# Side-chain swaps in a nanobody against bacterial ribosomal protein bL21

The site on bL21, a protein of the bacterial large ribosomal subunit, poses a mixed chemical problem. Nonpolar side chains lie among threonines, acids, lysines and exposed backbone, so a binder must cover the greasy patches while giving nearby polar groups suitable partners.

Target sequence: MYAVVVTGGKQYKVAEGDILFVEKLTADVDSTVELDNVLLVGKDNGETVVGKPMVEGAKVTAKVLAQGKAKKVVVFKYKPKKDYRKKQGHRQPYTKIQIEKINA

Starting nanobody: QVQLQESGGGLVQAGGSLRLSCAASGSTLIIYDMGWYRQAPGKEREFVAAINIGGIRAYRDSVKGRFTISRDNAKNTVYLQMNSLKPEDTAVYYCAAEFRIYDDYPQYWGQGTQVTVSS

Structure prediction before any mutation:
């Protein structure tokens, strides 16, 4: 079974166990995540449920695995110096989630 | 200056309901993430619920099915509908919001609103 969900203006095809990186969501690790914007559900019997625009009553649940930010380290090209601790990072936070269940 | 103002707290009997509100004012910035935390006396602050700009909602497992988070973009307000309240839900509830300013994601907190659930 799979679903197509919309979040952050993007569509994702997801199945149970899939890992996604989504727009930051302030939540503790192991919190339950709900994705309610389901466009389509592909069932194991080959049936497809298509939303107009969303599949009513459909829900995808996930768990928060981690919170993160990308960051970038300033790298100096010469080897005599090792003492640099400059924070120069990408400040684009994300939330890592794992799909648990597709309820259609 | 961004300000968050909580309201809707109070005293309620077990099994009752409350609706908390958090209004953001003084900002034209995009609110990326809003949520609720709570803290009981002598305990650590804990996550309750959040909703991000993409509409994804998250809940602490102990409130899932009883609490619903929603937002009204026209009013820059987030709501927490709390149903089937239990004495263990007693706490000060804090609203938090994360904004986006270029590469920065500053986070702001409200002052808190007391929720007391009597048995």
């Amino acid at each position: 079974m799979y679903a197509v969900v919309v979040t952050g203006g993007k569509q994702y095809k997801v199945a149970e166990g899939d890992i996604l990186f989504v727009e930051k969501l302030t939540a503790d690790v192991d919190s339950t995540v709900e994705l309610d914007n389901v466009l389509l559900v592909g069932k194991d019997n080959g049936e497809t449920v298509v939303g107009k625009p969303m599949v009513e009553g459909a829900k995808v649940t996930a768990k928060v695995l981690a919170q993160g930010k990308a960051k970038k380290v300033v790298v100096f090209k010469y080897k005599p110096k090792k003492d640099y601790r400059k924070k120069q990072g990408h400040r684009q936070p994300y939330t890592k989630i794992q799909i648990e269940k597709i309820n259609a | 200056q961004v300000q968050l103002q909580e309201s809707g707290g109070g005293l309620v009997q077990a099994g009752g309901s409350l609706r908390l509100s958090c209004a953001a004012s003084g900002s034209t910035l995009i609110i990326y993430d809003m949520g609720w935390y709570r803290q009981a006396p002598g305990k650590e602050r804990e996550f309750v619920a959040a909703i991000n700009i993409g509409g994804i909602r998250a809940y602490r497992d102990s409130v899932k099915g009883r609490f619903t988070i929603s937002r009204d973009n026209a009013k820059n307000t987030v709501y927490l509908q709390m149903n089937s309240l239990k004495p263990e839900d007693t706490a000060v509830y804090y609203c938090a919001a994360e904004f986006r300013i270029y590469d920065d994601y500053p986070q702001y907190w409200g002052q808190g609103t007391q929720v007391t659930v009597s048995s």

All structures and outcomes here come from computed predictions, not from measurements. Numbering is sequential along each chain and follows no antibody scheme.

In the starting model, binder R57 and Y59 in CDR2 pair backbone to backbone with target E34 and T32. Binder residues from CDR1, CDR2 and the framework cover target L25 to A27, while CDR3 reaches target K24, Q92 and P93. Each mutant is built on the best design so far.

## 1. G54D

Binder G54, in CDR2, only grazes target T7 and G8. Against the target, the G54D mutant is predicted to perform better than the starting design, and the swap is kept.

The aspartate hydrogen bonds to the backbone of target G8, which may anchor CDR2. The pose also shifts: binder A50 and E98 gain contacts with target T26, while several others are lost, so the new bond may be only part of the explanation.

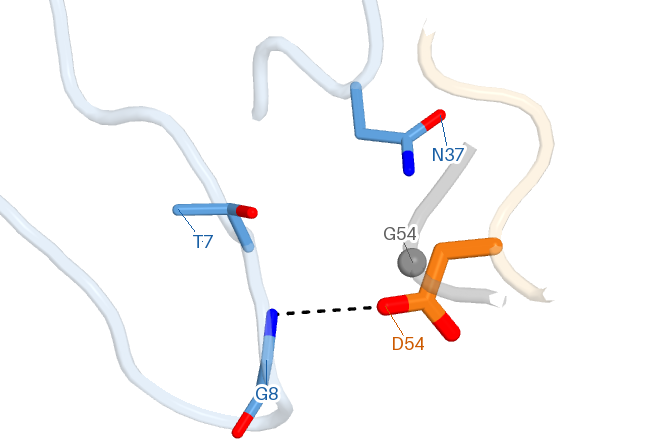
G54D near target T7, G8 and N37, with the old side chain gray, the new one orange and target residues blue. These views use one predicted model apiece and draw its polar contacts as dashes; only those that persist from model to model count as bonds in the text.

## 2. N52T/A58T/E98L/P106I

In CDR2, binder N52 brushes target L25 and binder A58 rests on target V33. In CDR3, E98 forms a salt bridge with target K24 and a hydrogen bond with target T26, while binder P106 has no steady contact. The predicted interaction suffers greatly, and the mutant is dropped.

No reliable pose emerges, so the loss cannot be traced to any one swap.

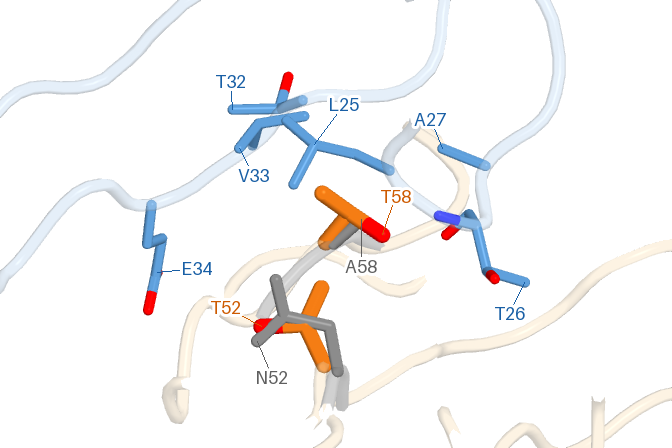
A58T and N52T, laid onto the earlier pose, near target L25, T26, A27 and V33.

## 3. R57L

Binder R57, in CDR2, pairs with the backbone of target E34 and forms a salt bridge with target D36. Next to the best design so far, the mutant is predicted to bind far worse, so arginine stays.

The complex cannot be modelled with confidence. Leucine has no charge to offer target D36, which plausibly contributes to the loss.

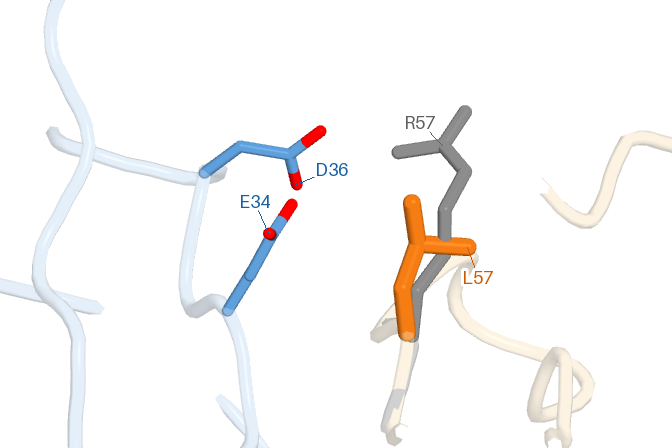
R57L beside target E34 and D36.

## 4. D54A/D103K

Binder D54 hydrogen bonds to the backbone of target G8, and binder D103, in CDR3, skims target H90. With these swaps, the binder ends up binding worse in the prediction, and neither is kept.

Binder A54 only brushes target N37, the backbone of binder K103 bonds to target K24, and binder D33 loses its bond to target T26. Removing the previously helpful D54 is a likely cause, although the charge reversal may contribute.

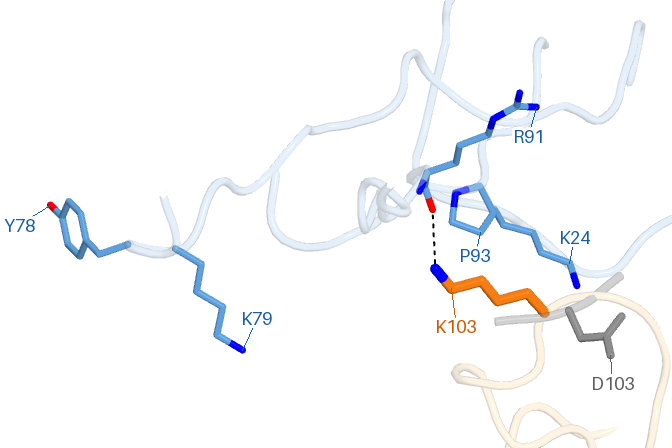
D103K with target K24, Y78, K79, R91 and P93.

## 5. A58V/Q107R

Binder A58 lies against target V33, while binder Q107, in CDR3, has no steady partner. When A58V/Q107R is introduced, predicted binding is improved, and both swaps carry forward.

Valine reaches target A27 as well as V33, and binder R107 makes no lasting contact. Fuller packing of a small nonpolar patch is a reasonable explanation, but neither swap is tested alone.

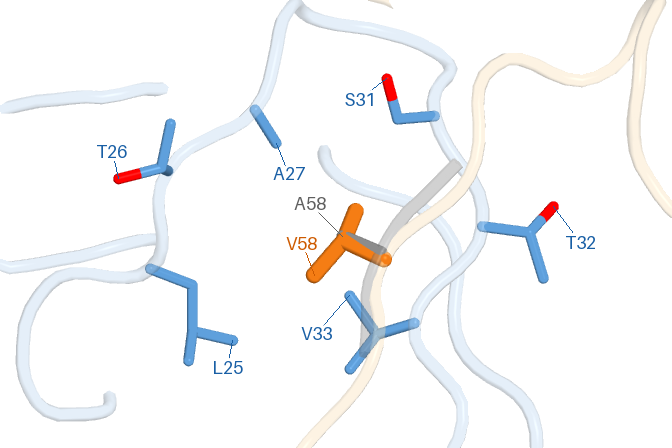
A58V among target L25, T26, A27, S31, T32 and V33.

## 6. I56T/R57K

Binder I56, in CDR2, covers target L25 and L35, and binder R57 holds target E34 and D36. The mutant is predicted to perform worse than the best design so far and is set aside.

Threonine hydrogen bonds to target T7 and still touches L25, but leaves L35. Lysine preserves both of arginine's interactions, and hydrogen bonds appear elsewhere. The contacts do not clearly explain the decline or show which swap causes it.

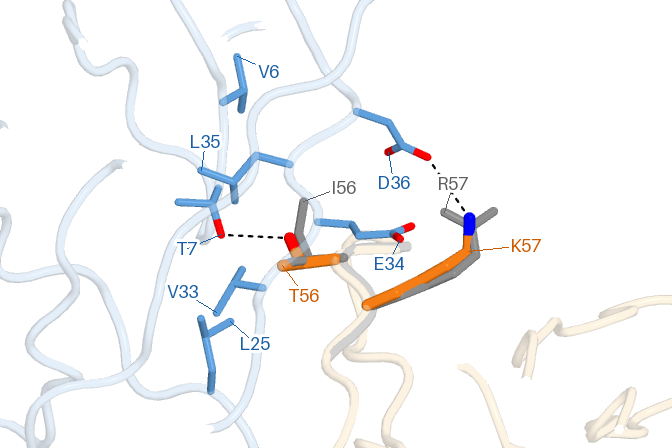
I56T and R57K near target T7, L25, E34, L35 and D36.

## 7. I101T

Binder I101, in CDR3, has no steady contact with the target. The computed interaction benefits from I101T, which is retained.

Threonine makes no steady contact either, but binder Y32, in CDR1, now leans on target E23. The effect may be indirect, perhaps through the conformation of the loops.

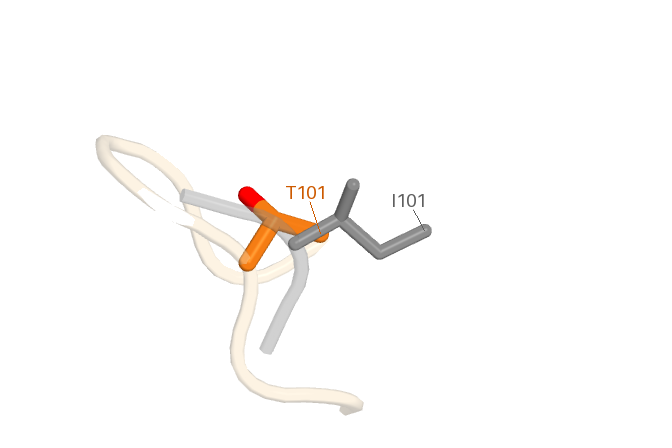
I101T, with no target residue close enough to be drawn.

## 8. D103S

Binder D103 now rests against target H90. Next to the best design so far, the mutant is predicted to bind about equally well, and aspartate stays.

The serine's backbone hydrogen bonds to target H90, while binder Y32 loses its bond to the backbone of target K24. These changes may offset each other.

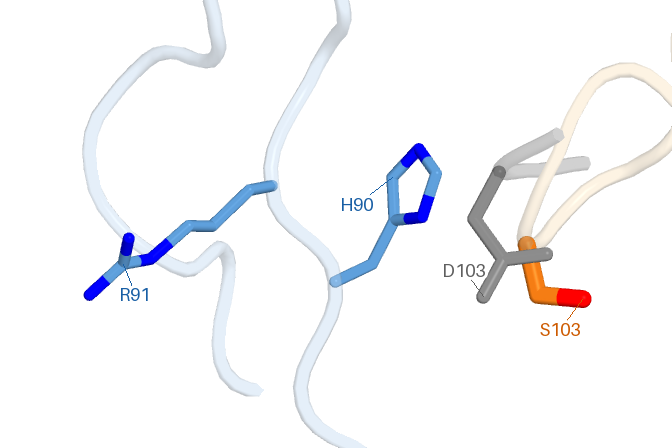
D103S beside target H90 and R91.

## 9. E98R

Binder E98 pairs with the charge of target K24 and hydrogen bonds to target T26. As for E98R, the binder is expected to bind about as well as before, and the swap is not adopted.

Arginine keeps the bond to target T26, lies along target K24 and bonds to its backbone. A salt bridge from binder D104 to target K69 appears, while one from binder R100 to target E23 disappears. Tolerance of the reversed charge suggests that the salt bridge at position 98 is dispensable.

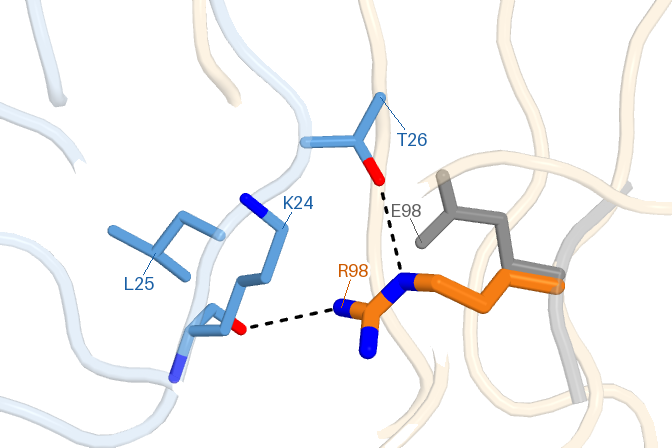
E98R with target K24, L25 and T26.

## 10. D103H

Binder D103 sits against target H90. When D103H is introduced, predicted binding is left essentially unchanged, and the design stays as it is.

Histidine finds no steady partner, and binder Y32 and F47 lose contacts without evident cost. Together with the serine result, this suggests that the side chain at 103 contributes little.

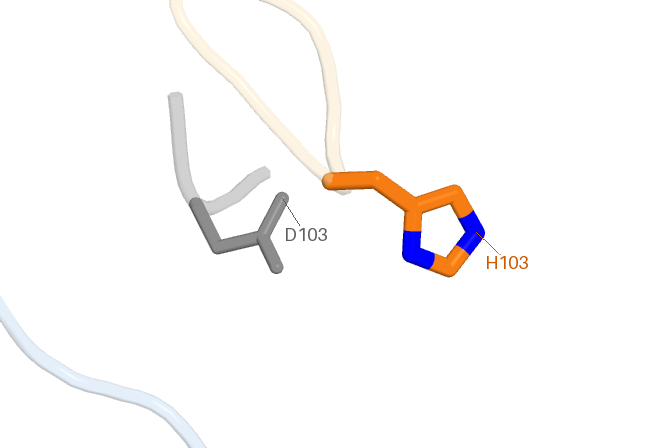
D103H, with the old binder laid onto the new pose and no target residue close enough to be drawn.

## 11. Y32F/D33W/Y105H/R107H

In CDR1, binder Y32 contacts target E23 and the K24 backbone, and binder D33 hydrogen bonds to target T26. In CDR3, Y105 bonds to target E23 and covers target K24 and P93, while binder R107 sits near the like charge of target K24. The mutant is predicted to perform far worse and is discarded.

Binder F32 scarcely reaches target E23, binder W33 lies on target L25 and T26, binder H105 keeps only the packing, and binder H107 has no steady contact. Losing the hydrogen bonds from positions 32, 33 and 105 probably matters, though no swap is isolated.

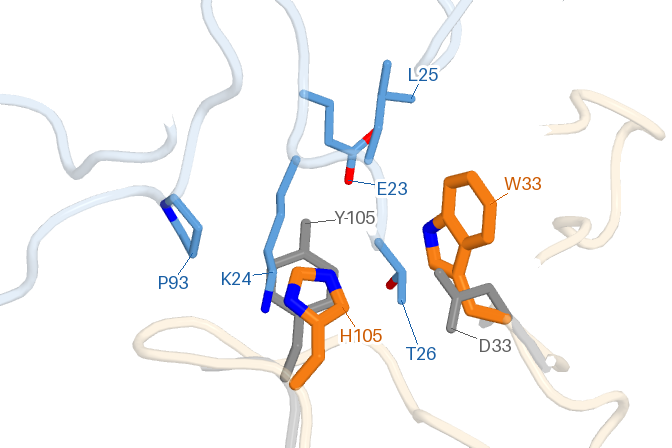
Y105H and D33W near target E23, K24, L25, T26 and P93.

## 12. I56Q

Binder I56 sits against the target leucines L25 and L35. The predicted interaction suffers badly with I56Q, which is not kept.

No dependable pose is found. A longer, flexible side chain ending in an amide probably fits poorly against these leucines.

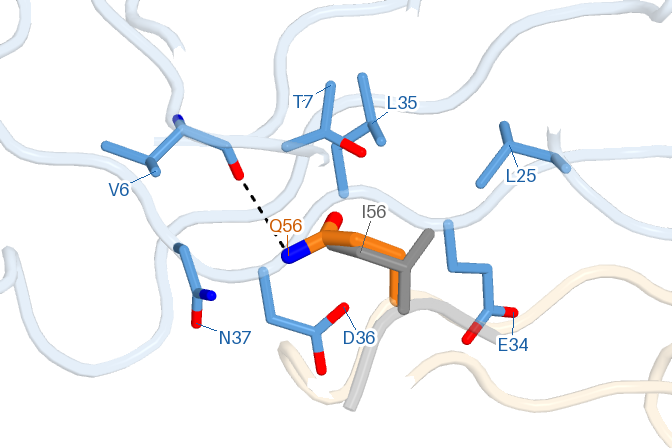
I56Q near target V6, T7, L25 and L35.

## 13. I56K

The swap again replaces the binder isoleucine that covers target L25 and L35. Next to the best design so far, the mutant is predicted to bind far worse and is dropped.

Its placement on the target is uncertain. Burying a charge against leucines would be costly, and lysine's length may add to the difficulty.

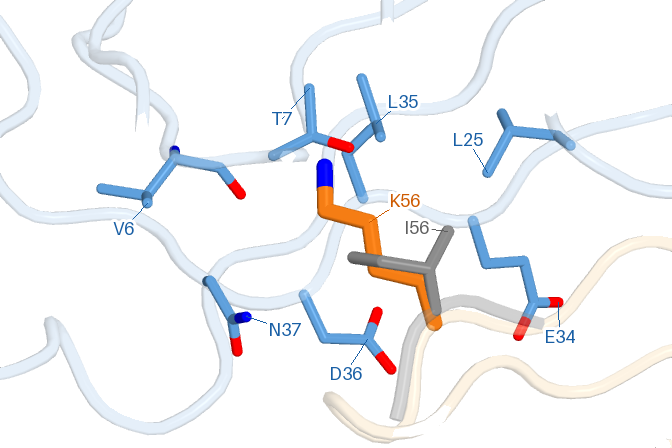
I56K, laid onto the earlier pose, near target T7, L25, L35 and D36.

## 14. R57L/V58A

Binder R57 engages target E34 and D36, and binder V58 spans target A27 and V33. With this pair, the binder ends up with far weaker predicted binding, and neither swap is kept.

Leucine retains the backbone bond to target E34 but loses the salt bridge, and alanine makes only glancing contacts. Binder Y32 and Y37 also lose contacts. Since R57L alone is already very damaging, it may account for much of the decline.

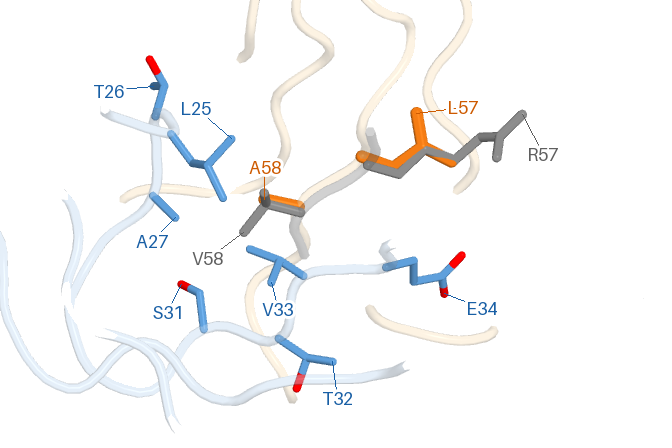
V58A and R57L near target A27, T32, V33 and E34.

## 15. Y32E/D54E/Y59K/R107Y

Binder Y32 contacts target E23 and K24, and the backbone of binder D54 now bonds to target N37. Binder Y59 pairs with the backbone of target T32 and rests on target E34, while binder R107 lies near target K24. When these swaps are introduced, predicted binding is weakened, and none carries forward.

Binder E54 bonds to the backbone of target G8 and G9, binder K59 adds a salt bridge with target E34, and binder Y107 grazes target T26. However, binder E32 has no steady contact, and binder R100 and Y105 lose their polar links to target E23. Repulsion between binder E32 and target E23 is one possible cause.

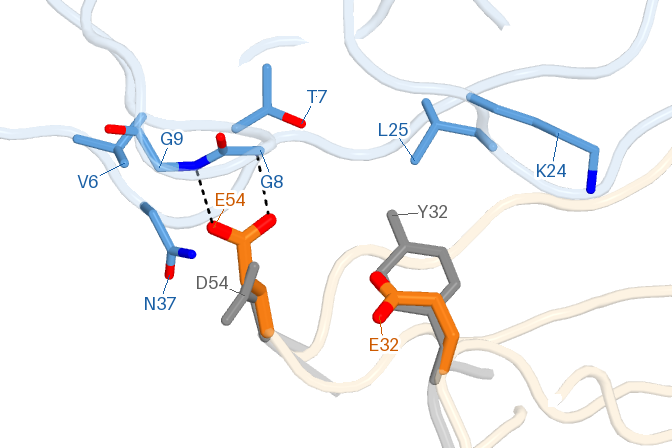
D54E and Y32E near target T7, G8, G9, K24 and N37.

## 16. V58Y

Binder V58 nestles against target A27 and V33. Against the target, the V58Y mutant is predicted to perform far worse, so valine remains.

No trustworthy pose results. The ring is probably too large for this space and may pry apart the backbone pairing on either side.

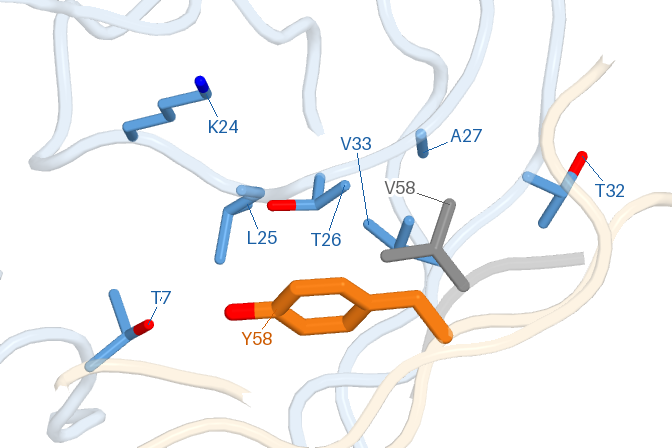
V58Y near target L25, T26, A27, T32 and V33.

## 17. A50N

Binder A50, in CDR2, touches target T26. The modelled interaction benefits from A50N, and the swap is kept.

Asparagine rests on the same threonine, while binder Y37 loses its contact there. No new hydrogen bond to the target appears, and the contacts leave the gain unexplained.

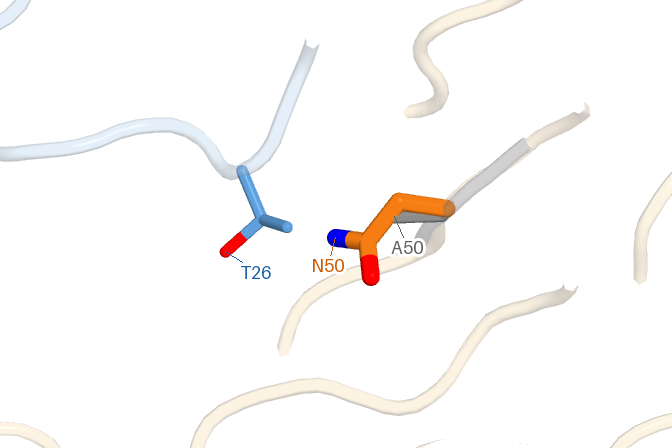
A50N beside target T26.

## 18. I56T/E98L/P106I/R107K

Binder I56 now lies on target T7 and L35, and binder E98 engages target K24 and T26. Binder P106 has no steady contact, and binder R107 remains near target K24. Next to the best design so far, the mutant is predicted to bind better, and all four swaps are kept.

Binder T56 hydrogen bonds to target T7 while touching both L25 and L35. Binder L98 lies along target K24, binder I106 has no steady contact, and binder K107 brushes target T26. Binder Y32, N52 and D54 gain contacts with target G8, T7 and V6, respectively, so a closer fit to that stretch may explain the gain. Three of these swaps also occur in weaker mutants (2 and 6), so none can be judged apart from its companions.

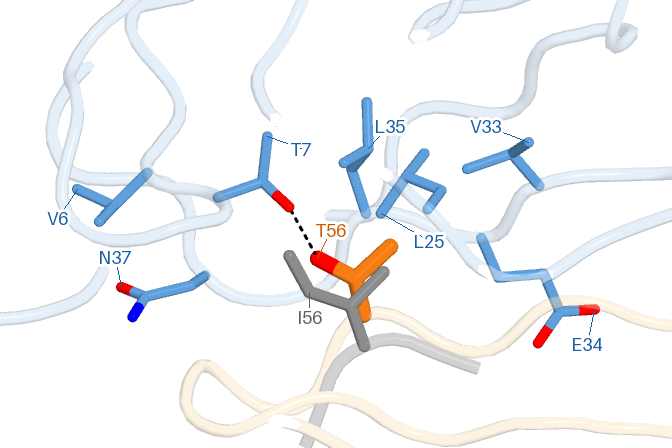
I56T near target V6, T7, L25 and L35.

## The resulting design and what the target favors

Mutant 18 is the best design overall, with a confidently modelled interface and far better predicted binding than the start. It carries A50N/G54D/I56T/A58V/E98L/I101T/P106I/Q107K.

Final sequence: QVQLQESGGGLVQAGGSLRLSCAASGSTLIIYDMGWYRQAPGKEREFVANINIDGTRVYRDSVKGRFTISRDNAKNTVYLQMNSLKPEDTAVYYCAALFRTYDDYIKYWGQGTQVTVSS

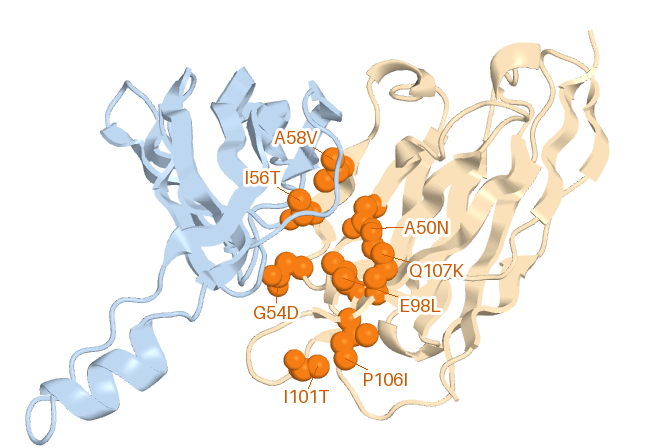
The final complex, with the target pale blue, the binder pale orange and side chains that differ from the start as orange spheres.

The predictions favor an interface built on CDR2, with binder positions 57 and 59 pairing along the target's T32 to E34 strand. They prefer arginine at 57, facing target D36, and a compact nonpolar side chain such as valine at 58. Binder position 56 suits a beta-branched residue, isoleucine or, in the final setting, threonine. Aspartate at 54 can accept hydrogen bonds from the target's glycine loop.

Around this core, the favored design keeps hydrogen-bonding side chains at binder Y32, D33 and Y105, facing target E23 to T26, and binder R100 opposite target E23. Framework Y37, F47, D61 and K64 add contacts but are never varied. Binder N50 and T101 are favored for reasons the contacts do not settle, while positions 98 and 103 tolerate quite different side chains.

The predictions disfavor glutamine or lysine at binder position 56, leucine at 57 and a bulky ring at 58. They also caution against removing several hydrogen bonds to the target's E23 to T26 stretch at once.